# Side-chain replacements in a minibinder against SecB

The target was the protein-export chaperone SecB from Denitrificimonas caeni.

Target sequence: MSIQLSPLQLMQMTFTKTQVEVFETVEDAGEFWAPQFDFEGVNLLVENTIGQQENNTTDFMVALRVAVLNEADAVKKAPYTFDIAVQGVFKLAESFTCEDRRDLVRVNGSAMLYGAIRDMLQQITARSMYGTLLLPTLHFLPESTDSKKL

Starting binder sequence: GDAVRIEFPDDSAFRAIADVAREERFRVRRDERTGSLVLEPLDGEPVDPERVARLFRRLWRRYVAARRR

Predicted complex (target, then binder):
């Protein structure tokens, strides 16, 4: 196996919100065991954002939020209610050429930040009531130009 | 330019974002072509990387705090 430094580097990472609570139920839904929990059907909220100073071609800020709020009307509940948000400072080498530098950083930066959130949640839940919860693997995809926000 | 471009996934928190931007001495406008927010400095002071990082962190925190979903 050969390795090289990535043209995209995570320079700094800051968790801006870390909330995790055991989700308690007295109903006949059975007792949770988080190590075997299946996320299919869960309303997993994932939001990202990217920021860049204009004419700065190398420095980007990416942030990611991952949450399961277990609202009363949610179709499927998870063993923990959680809301975790993180941001990172990223540097993309000026020499690296691609069609859309911002979108490349958004996609790959979000994936890196998701790994950090997954690890944080896993650590927090390791000694919690229902055991360790591991977030599912997500594939972050390029954003459509038709999906413009704010 | 010294302007900062930011793309939030939802516009429901726009007022809160604009308030934080003003505290950091930036004016917010929406780029109608892309839907991005463009934050322009109000004070003529340099917009260095540390100021950009602080601005982004505060905007993100306010965005997340304003989101209920």
């Amino acid at each position: 196996m050969s390795i090289q430094l990535s043209p995209l580097q995570l320079m700094q990472m800051t968790f801006t919100k870390t909330q995790v609570e055991v989700f308690e139920t007295v109903e006949d839904a059975g007792e949770f065991w988080a190590p075997q929990f299946d996320f299919e059907g869960v309303n997993l909220l994932v939001e990202n954002t990217i920021g860049q100073q204009e004419n700065n071609t190398t420095d980007f800020m990416v942030a990611l939020r991952v949450a399961v709020l277990n609202e009363a009307d949610a179709v499927k509940k998870a063993p923990y209610t959680f809301d975790i948000a993180v941001q990172g400072v990223f540097k993309l080498a000026e020499s690296f050429t691609c069609e859309d530098r911002r979108d490349l950083v958004r996609v790959n930066g979000s994936a890196m930040l998701y790994g950090a959130i997954r690890d944080m949640l896993q650590q927090i839940t390791a000694r919690s009531m229902y055991g360790t919860l591991l977030l599912p693997t997500l594939h972050f995809l390029p954003e459509s130009t038709d999906s413009k926000k704010l | 330019g010294d302007a900062v471009r930011i793309e939030f996934p939802d516009d429901s928190a726009f007022r809160a974002i604009a308030d934080v931007a003003r505290e950091e001495r930036f004016r917010v406008r929406r780029d109608e072509r892309t839907g991005s927010l463009v934050l322009e400095p109000l004070d003529g002071e340099p917009v260095d990387p540390e100021r950009v990082a602080r601005l982004f962190r505060r905007l993100w925190r306010r965005y997340v705090a304003a989101r209920r979903r």

All structures and outcomes described here were computed, and none was confirmed by experiment.

## Trial 1: P9→G + R57→Y

With P9→G + R57→Y, recognition of the target was predicted to continue essentially unaltered. Glycine gave up the loop proline's packing against target E47 and N48. In the binder's second helix, tyrosine kept arginine's contact with target Q87 and reached T16, but lost a backbone-mediated hydrogen bond to Q87. The starting sequence remained the working design.

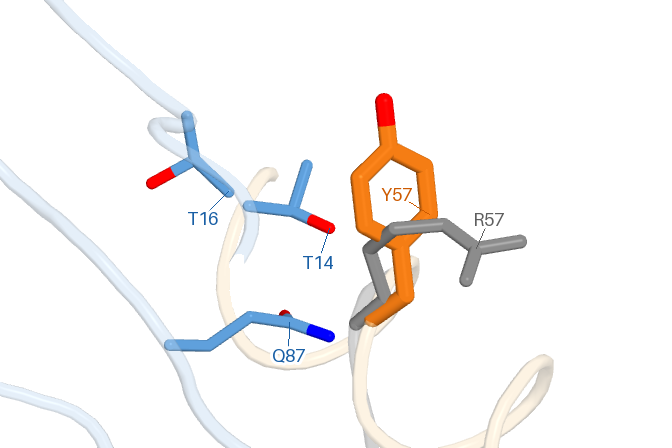
R57→Y beside target T14, T16 and Q87, with the old side chain gray, the new one orange and target residues blue. Here and below, any dashes link polar atoms that lie close in one sampled model; the discussion ignores those that don't recur across predictions.

## Trial 2: R33→K + V47→A + A53→K + R69→K

When these replacements were made, predicted binding stayed put, and none was kept. The lysines at binder positions 53 and 69 reached target V89 and E71, respectively, while position 33 stayed off the interface. Alanine at 47 preserved the backbone hydrogen bond to target Q53, but both this position and binder V52 stopped packing against that residue.

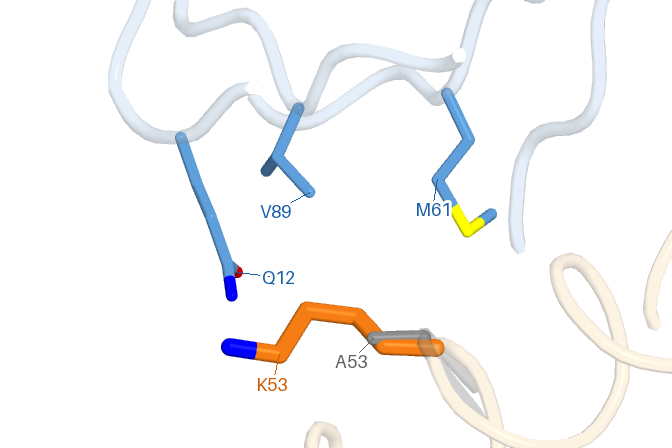
A53→K with target Q12, M61 and V89.

## Trial 3: S36→F + V52→L + F56→W + R69→Y

The predicted call for this combination was reduced binding. Tryptophan at 56 covered phenylalanine's patch on the target strands and added I50, while leucine at 52 shifted from target Q53 to M61. Binder Y69 hydrogen-bonded to target E47 and R65, and F36 grazed R102. However, binder W60 and R61 lost interactions with target T16, suggesting that the added bulk had unsettled the helix.

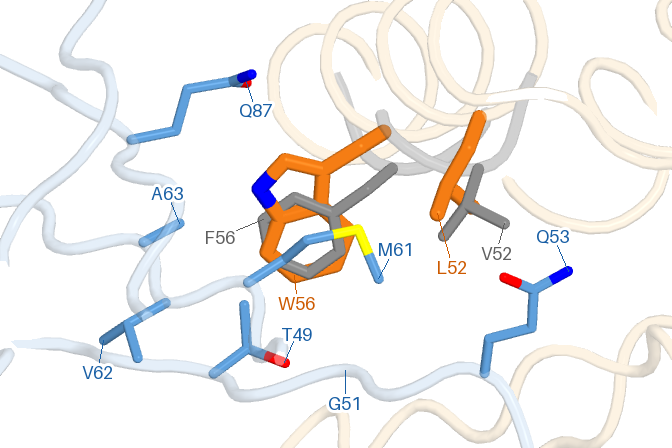
F56→W + V52→L with target T49, G51, Q53, M61, A63 and Q87.

## Trial 4: V4→I + W60→Q + R67→D

The modelled interaction of this variant lost strength against the working design. Binder W60 had lain across target T16, T49, A63, L64, R65 and A85; glutamine kept a hydrogen bond to T16 but packed only on A63. Aspartate at 67 forfeited the salt bridge to target E47, while isoleucine at 4 still met target Q53. Either loss could have contributed.

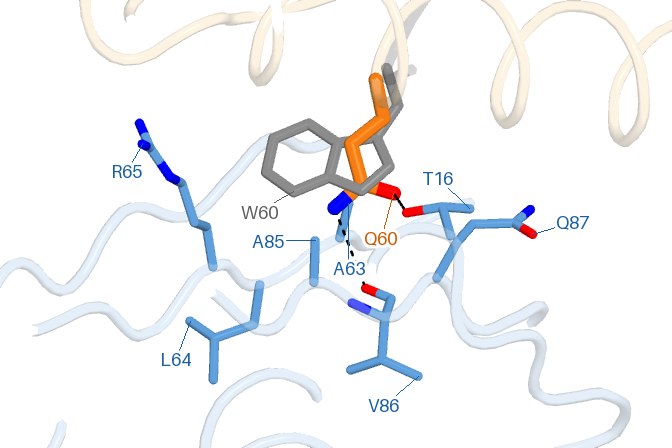
W60→Q with target T16, A63, L64, R65 and A85.

## Trial 5: I6→R + V38→A + R68→I

Predicted recognition deteriorated sharply with I6→R + V38→A + R68→I, and the binder could no longer be placed reliably. All the original residues had touched the target only lightly: I6 at T49–G51, V38 at E54, and R68 at L69 and E71. Changing the hydrophobic strand residues I6 and V38 may have disturbed the binder's fold, but the contacts did not establish a cause.

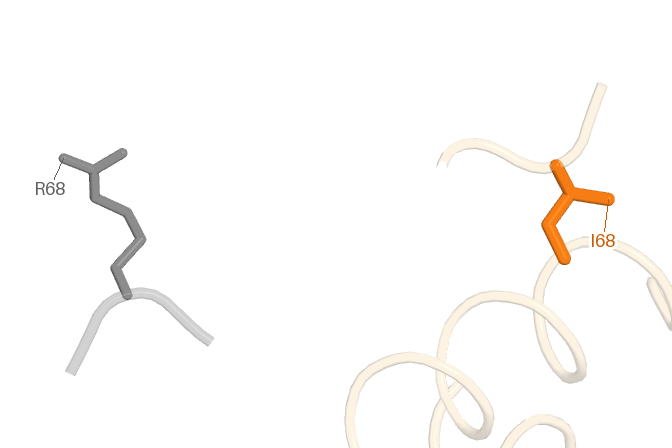
R68→I, with the variant laid onto the earlier design's pose and no target residue close enough to be drawn.

## Trial 6: I6→L + E7→R

With I6→L + E7→R in place, expected binding stayed level. In the binder's first strand, E7 had paired with the backbone of target I50 and formed salt bridges to R102 and R106. Arginine lost these interactions but turned the unfavorable proximity to target E143 into a salt bridge, perhaps in compensation. Leucine at 6 remained in light contact with target I50 and G51. Neither replacement was adopted.

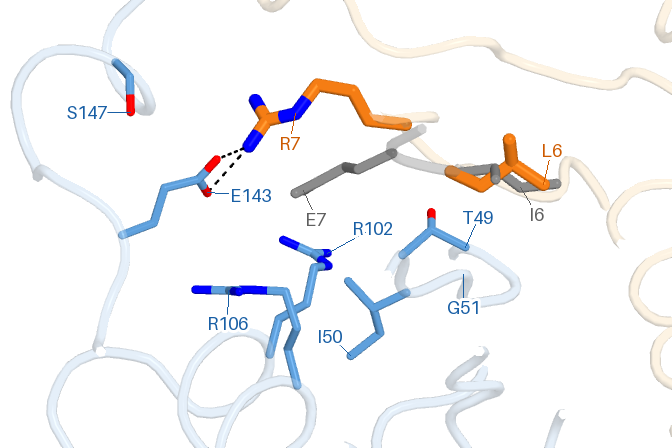
E7→R + I6→L with target T49, I50, G51, R102, R106 and E143.

## Trial 7: A53→T + R68→W

For A53→T + R68→W, the prediction was no appreciable effect on binding. Threonine extended alanine's glancing contact with target M61 and Q87 to Q12 and V89, and tryptophan only brushed target R65 and L69. Neither helix position packed firmly, and the working design stood.

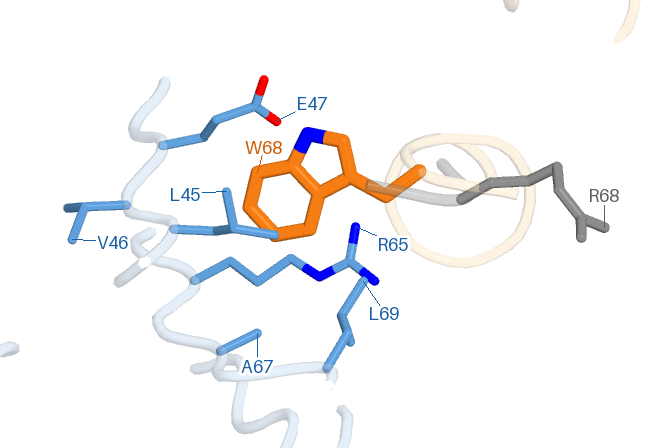
R68→W with target L45, E47, R65 and L69.

## Trial 8: V4→L + L37→M

The V4→L + L37→M variant made a weaker predicted interaction than the working design. Leucine moved the packing of binder strand position 4 from target Q53 to Q52, while position 37 had no stable contact either way. The binder's N-terminus gained hydrogen bonds to target N55, so the contacts did not readily explain the decline.

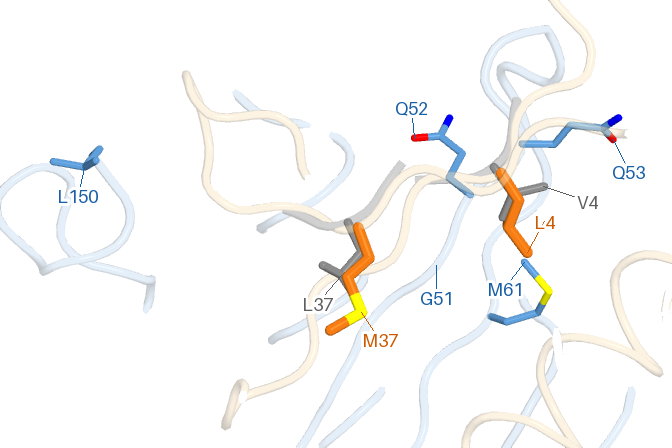
V4→L + L37→M with target G51, Q52, Q53, M61 and L150.

## Trial 9: A53→Q + R68→S

Recognition was predicted to improve with A53→Q + R68→S. Glutamine packed on target M61 and V89, a hydrophobic patch that alanine had been too short to cover. At the end of the helix, serine replaced a loosely engaged arginine and hydrogen-bonded to target K17 and D83, as suits a hydroxyl that can both accept and donate. The individual contributions were not separated. This variant became the working design.

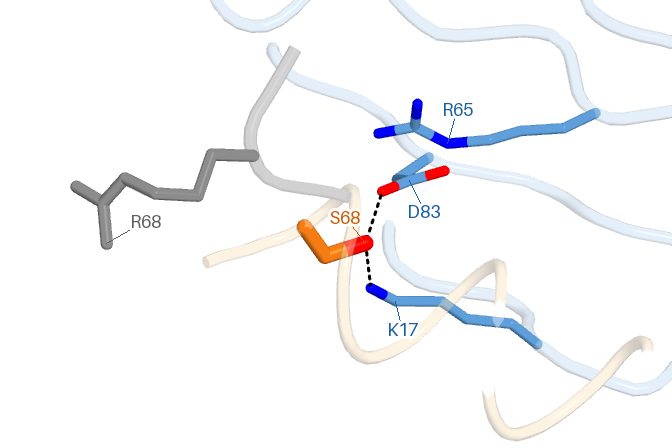
R68→S with target K17, R65 and D83.

## Trial 10: G1→M + R57→Y + W60→Q + V64→L

After these replacements, computed binding held steady, and none was retained. Glutamine at 60 again shed most of tryptophan's packing, this time hydrogen-bonding to target T49, and binder Y63 left target E47. Tyrosine at 57 added target T16, methionine at 1 made a backbone hydrogen bond to target N55, and leucine at 64 kept valine's contacts with target R65 and A85. Binder W60 was therefore not indispensable in this combination.

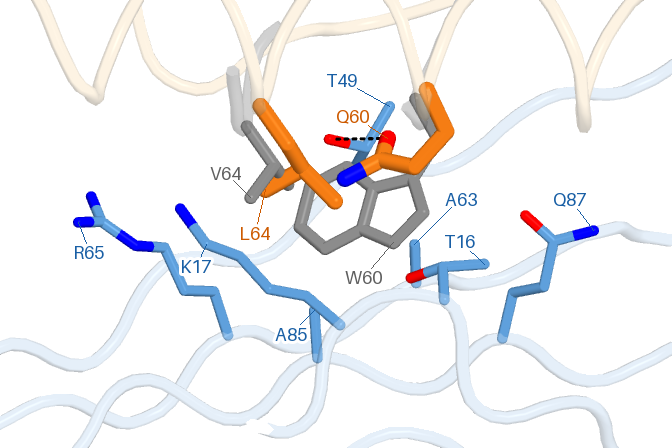
W60→Q + V64→L with target T16, T49, A63, R65 and A85.

## Trial 11: R33→Y + F56→Y

The call for R33→Y + F56→Y was lower predicted binding. Tyrosine at 56 kept most of phenylalanine's packing, lost target I50, and hydrogen-bonded to the backbone of target T49, M61 and A63. Those bonds may not have repaid the cost of burying a hydroxyl. Binder loop position 33 remained out of contact, although an indirect effect could not be excluded.

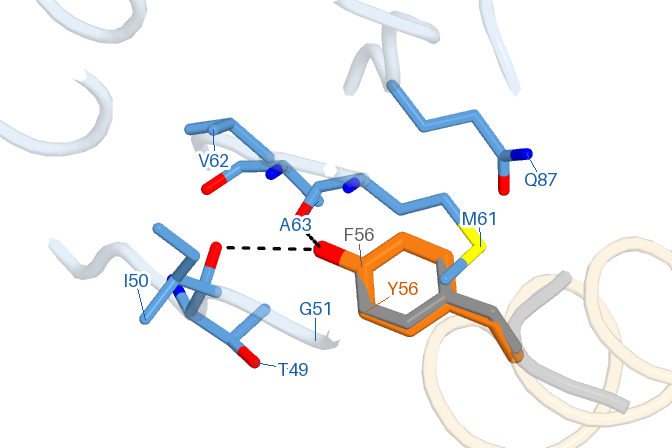
F56→Y with target T49, I50, G51, M61, V62, A63 and Q87.

## Trial 12: G1→A + R5→D + D10→S + L37→M

This variant's predicted interaction fell far below that of the working design, and no dependable binding arrangement emerged. Binder R5 had paired with the backbone of target Q52 and formed a salt bridge to E54, which aspartate would be expected to repel. That was a plausible but unisolated cause. Binder G1 had only skimmed target E54 and N55, and D10 and L37 had made no lasting contact.

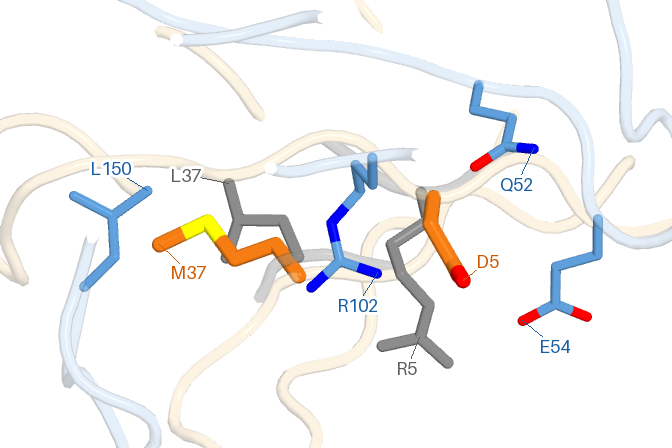
R5→D + L37→M with target Q52, E54, R102 and L150, the variant laid onto the earlier design's pose.

## Trial 13: R5→L + D11→W + R30→W + V38→N

With this set, modelled recognition deteriorated. Leucine at 5 preserved the backbone pairing with target Q52 and gained a backbone hydrogen bond to R102, but could only pack against E54 where arginine had formed a salt bridge. Neither tryptophan engaged the target, and asparagine at 38 lost a faint contact with target E54. The missing charge or a less stable binder sheet may have been responsible.

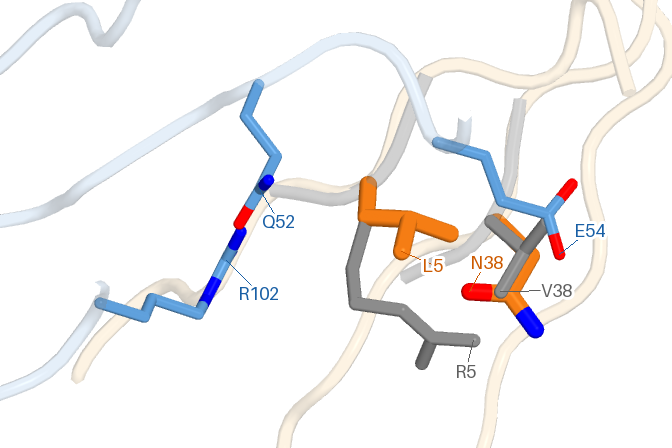
R5→L + V38→N with target Q52, E54 and R102.

## Trial 14: E7→D + L37→V + E50→A

When E7→D + L37→V + E50→A was introduced, predicted binding barely moved. The shorter aspartate kept the pairing with target I50 and the salt bridge to R102, losing R106 but also escaping the like charge of E143. Binder positions 37 and 50 stayed clear of the target, and the variant was set aside.

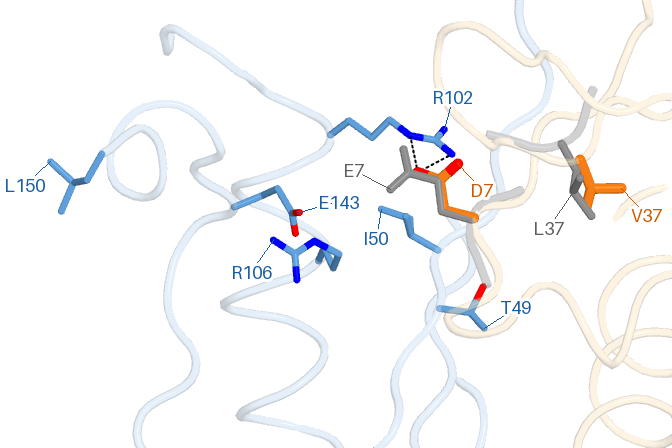
E7→D + L37→V with target T49, I50, R102, R106, E143 and L150.

## Trial 15: G1→N + F56→L

For G1→N + F56→L, the computed verdict was unchanged binding. Leucine packed only on target G51 and M61, a fraction of phenylalanine's footprint, while asparagine made a backbone hydrogen bond to target N55. A smaller nonpolar residue thus appeared tolerable at binder position 56, at least in this pairing. The working design was kept.

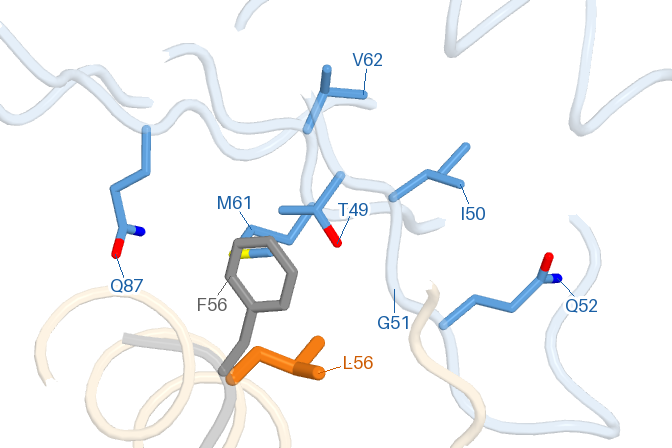
F56→L with target T49, I50, G51, M61, V62 and Q87.

## Trial 16: D2→N + E7→D + E50→A + Y63→F

This variant matched the working design in predicted strength and did not displace it. Aspartate at 7 again kept target R102 and lost R106. Phenylalanine at 63, lacking tyrosine's hydroxyl, lost the hydrogen bond to target E47 and most of the packing there. Binder position 2 still only grazed target Q53, and position 50 made no contact.

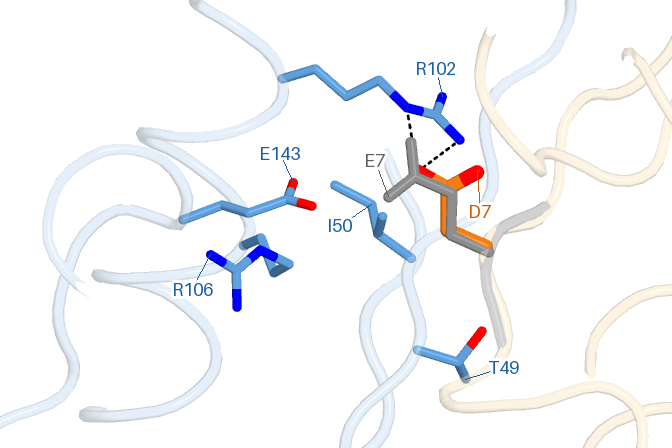
E7→D with target T49, I50, R102, R106 and E143.

## Trial 17: E7→D + Y63→F

With only E7→D + Y63→F, recognition was expected to continue much as before. Binder F63 packed on target E47 without hydrogen-bonding to it. Binder D7 held target I50 and R102 but lost R106 and the backbone hydrogen bond to T49. These polar contacts seemed individually modest, and the pair was not carried forward.

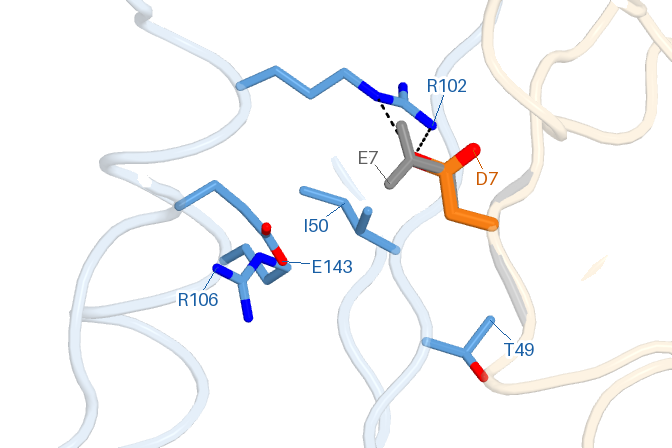
E7→D near target T49, I50, R102, R106 and E143.

## Trial 18: E7→D + R15→D + G44→D + R61→I

Once these replacements were made, predicted binding went up. This time aspartate at 7 formed salt bridges to both target R102 and R106 while avoiding E143, and binder R5 gained a backbone hydrogen bond to target R102. Isoleucine at 61 packed on target T16 as arginine had; positions 15 and 44 lay off the interface. Because earlier variants carrying E7→D had been neutral, its partners probably contributed, perhaps by lowering the binder's positive charge. The whole set entered the working design.

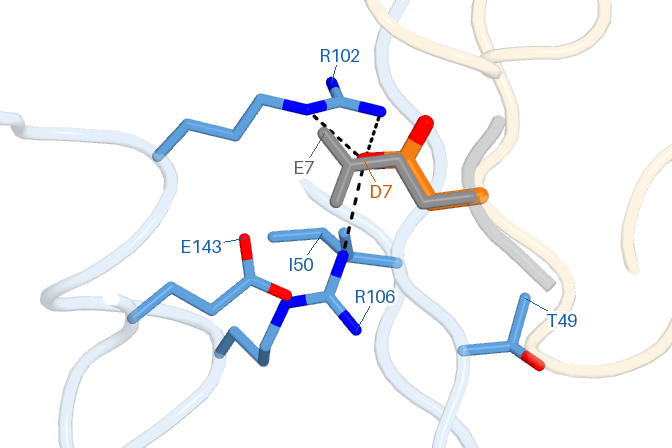
E7→D among target T49, I50, R102, R106 and E143.

## Trial 19: R57→S + R62→V + A66→V

The predicted call for R57→S + R62→V + A66→V was enhanced binding. Serine exchanged arginine's packing on target Q87 for a hydrogen bond, using a short side chain with less flexibility to lose. Neither valine engaged the target, and binder V52 lost its packing on target M61. The new bond or the further removal of positive charge may have helped. All were carried forward.

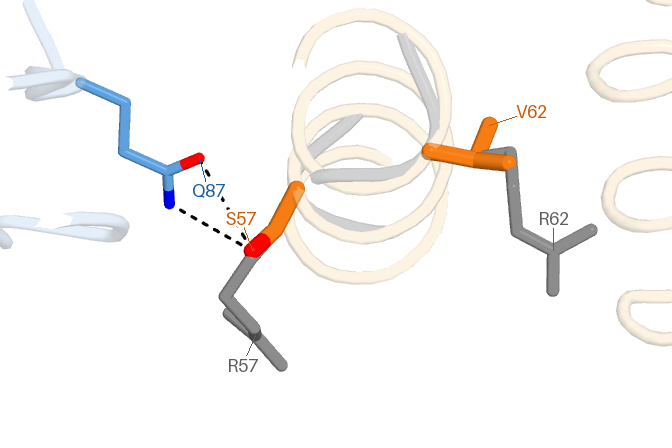
R57→S + R62→V with target Q87.

## The resulting design

The design from trial 19 was the best overall, with a confidently modelled interface and far better predicted binding than the start. It combined the replacements from trials 9, 18 and 19.

Final binder sequence: GDAVRIDFPDDSAFDAIADVAREERFRVRRDERTGSLVLEPLDDEPVDPERVQRLFSRLWIVYVAVRSR

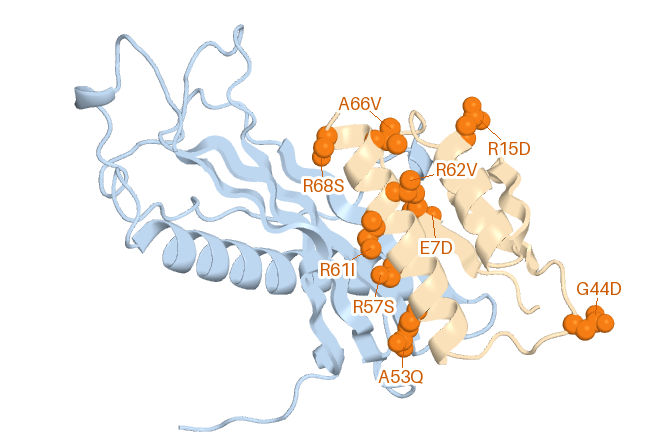
The whole final complex, with the target pale blue, the binder pale orange and side chains that differ from the start as orange spheres.

## What the predictions favored against SecB

The predictions favored a binder strand paired with target I50–E54 and a helix laid across the neighboring target strands. On the binder strand, the preferred residues were arginine at 5, facing target E54, and aspartate at 7, facing target R102 and R106, although position 7 tolerated glutamate and arginine.

On the helix, F56 and W60 supplied the broadest packing, centered on target A63, though smaller residues were tolerated in some combinations. The improved designs added glutamine at 53 against target M61 and V89, isoleucine at 61 against T16, and serines at 57 and 68 for hydrogen bonds to Q87 and to K17 and D83. Binder Y63 and R67 engaged target E47.

Changes to avoid, all inferred from combined replacements, were loss of the positive charge at binder position 5, especially its reversal, tyrosine or tryptophan at 56, and charged, polar or much smaller residues in place of I6 and V38. Extra contacts alone did not reliably raise predicted binding, whereas every improving trial removed at least one binder arginine that formed no salt bridge with the target.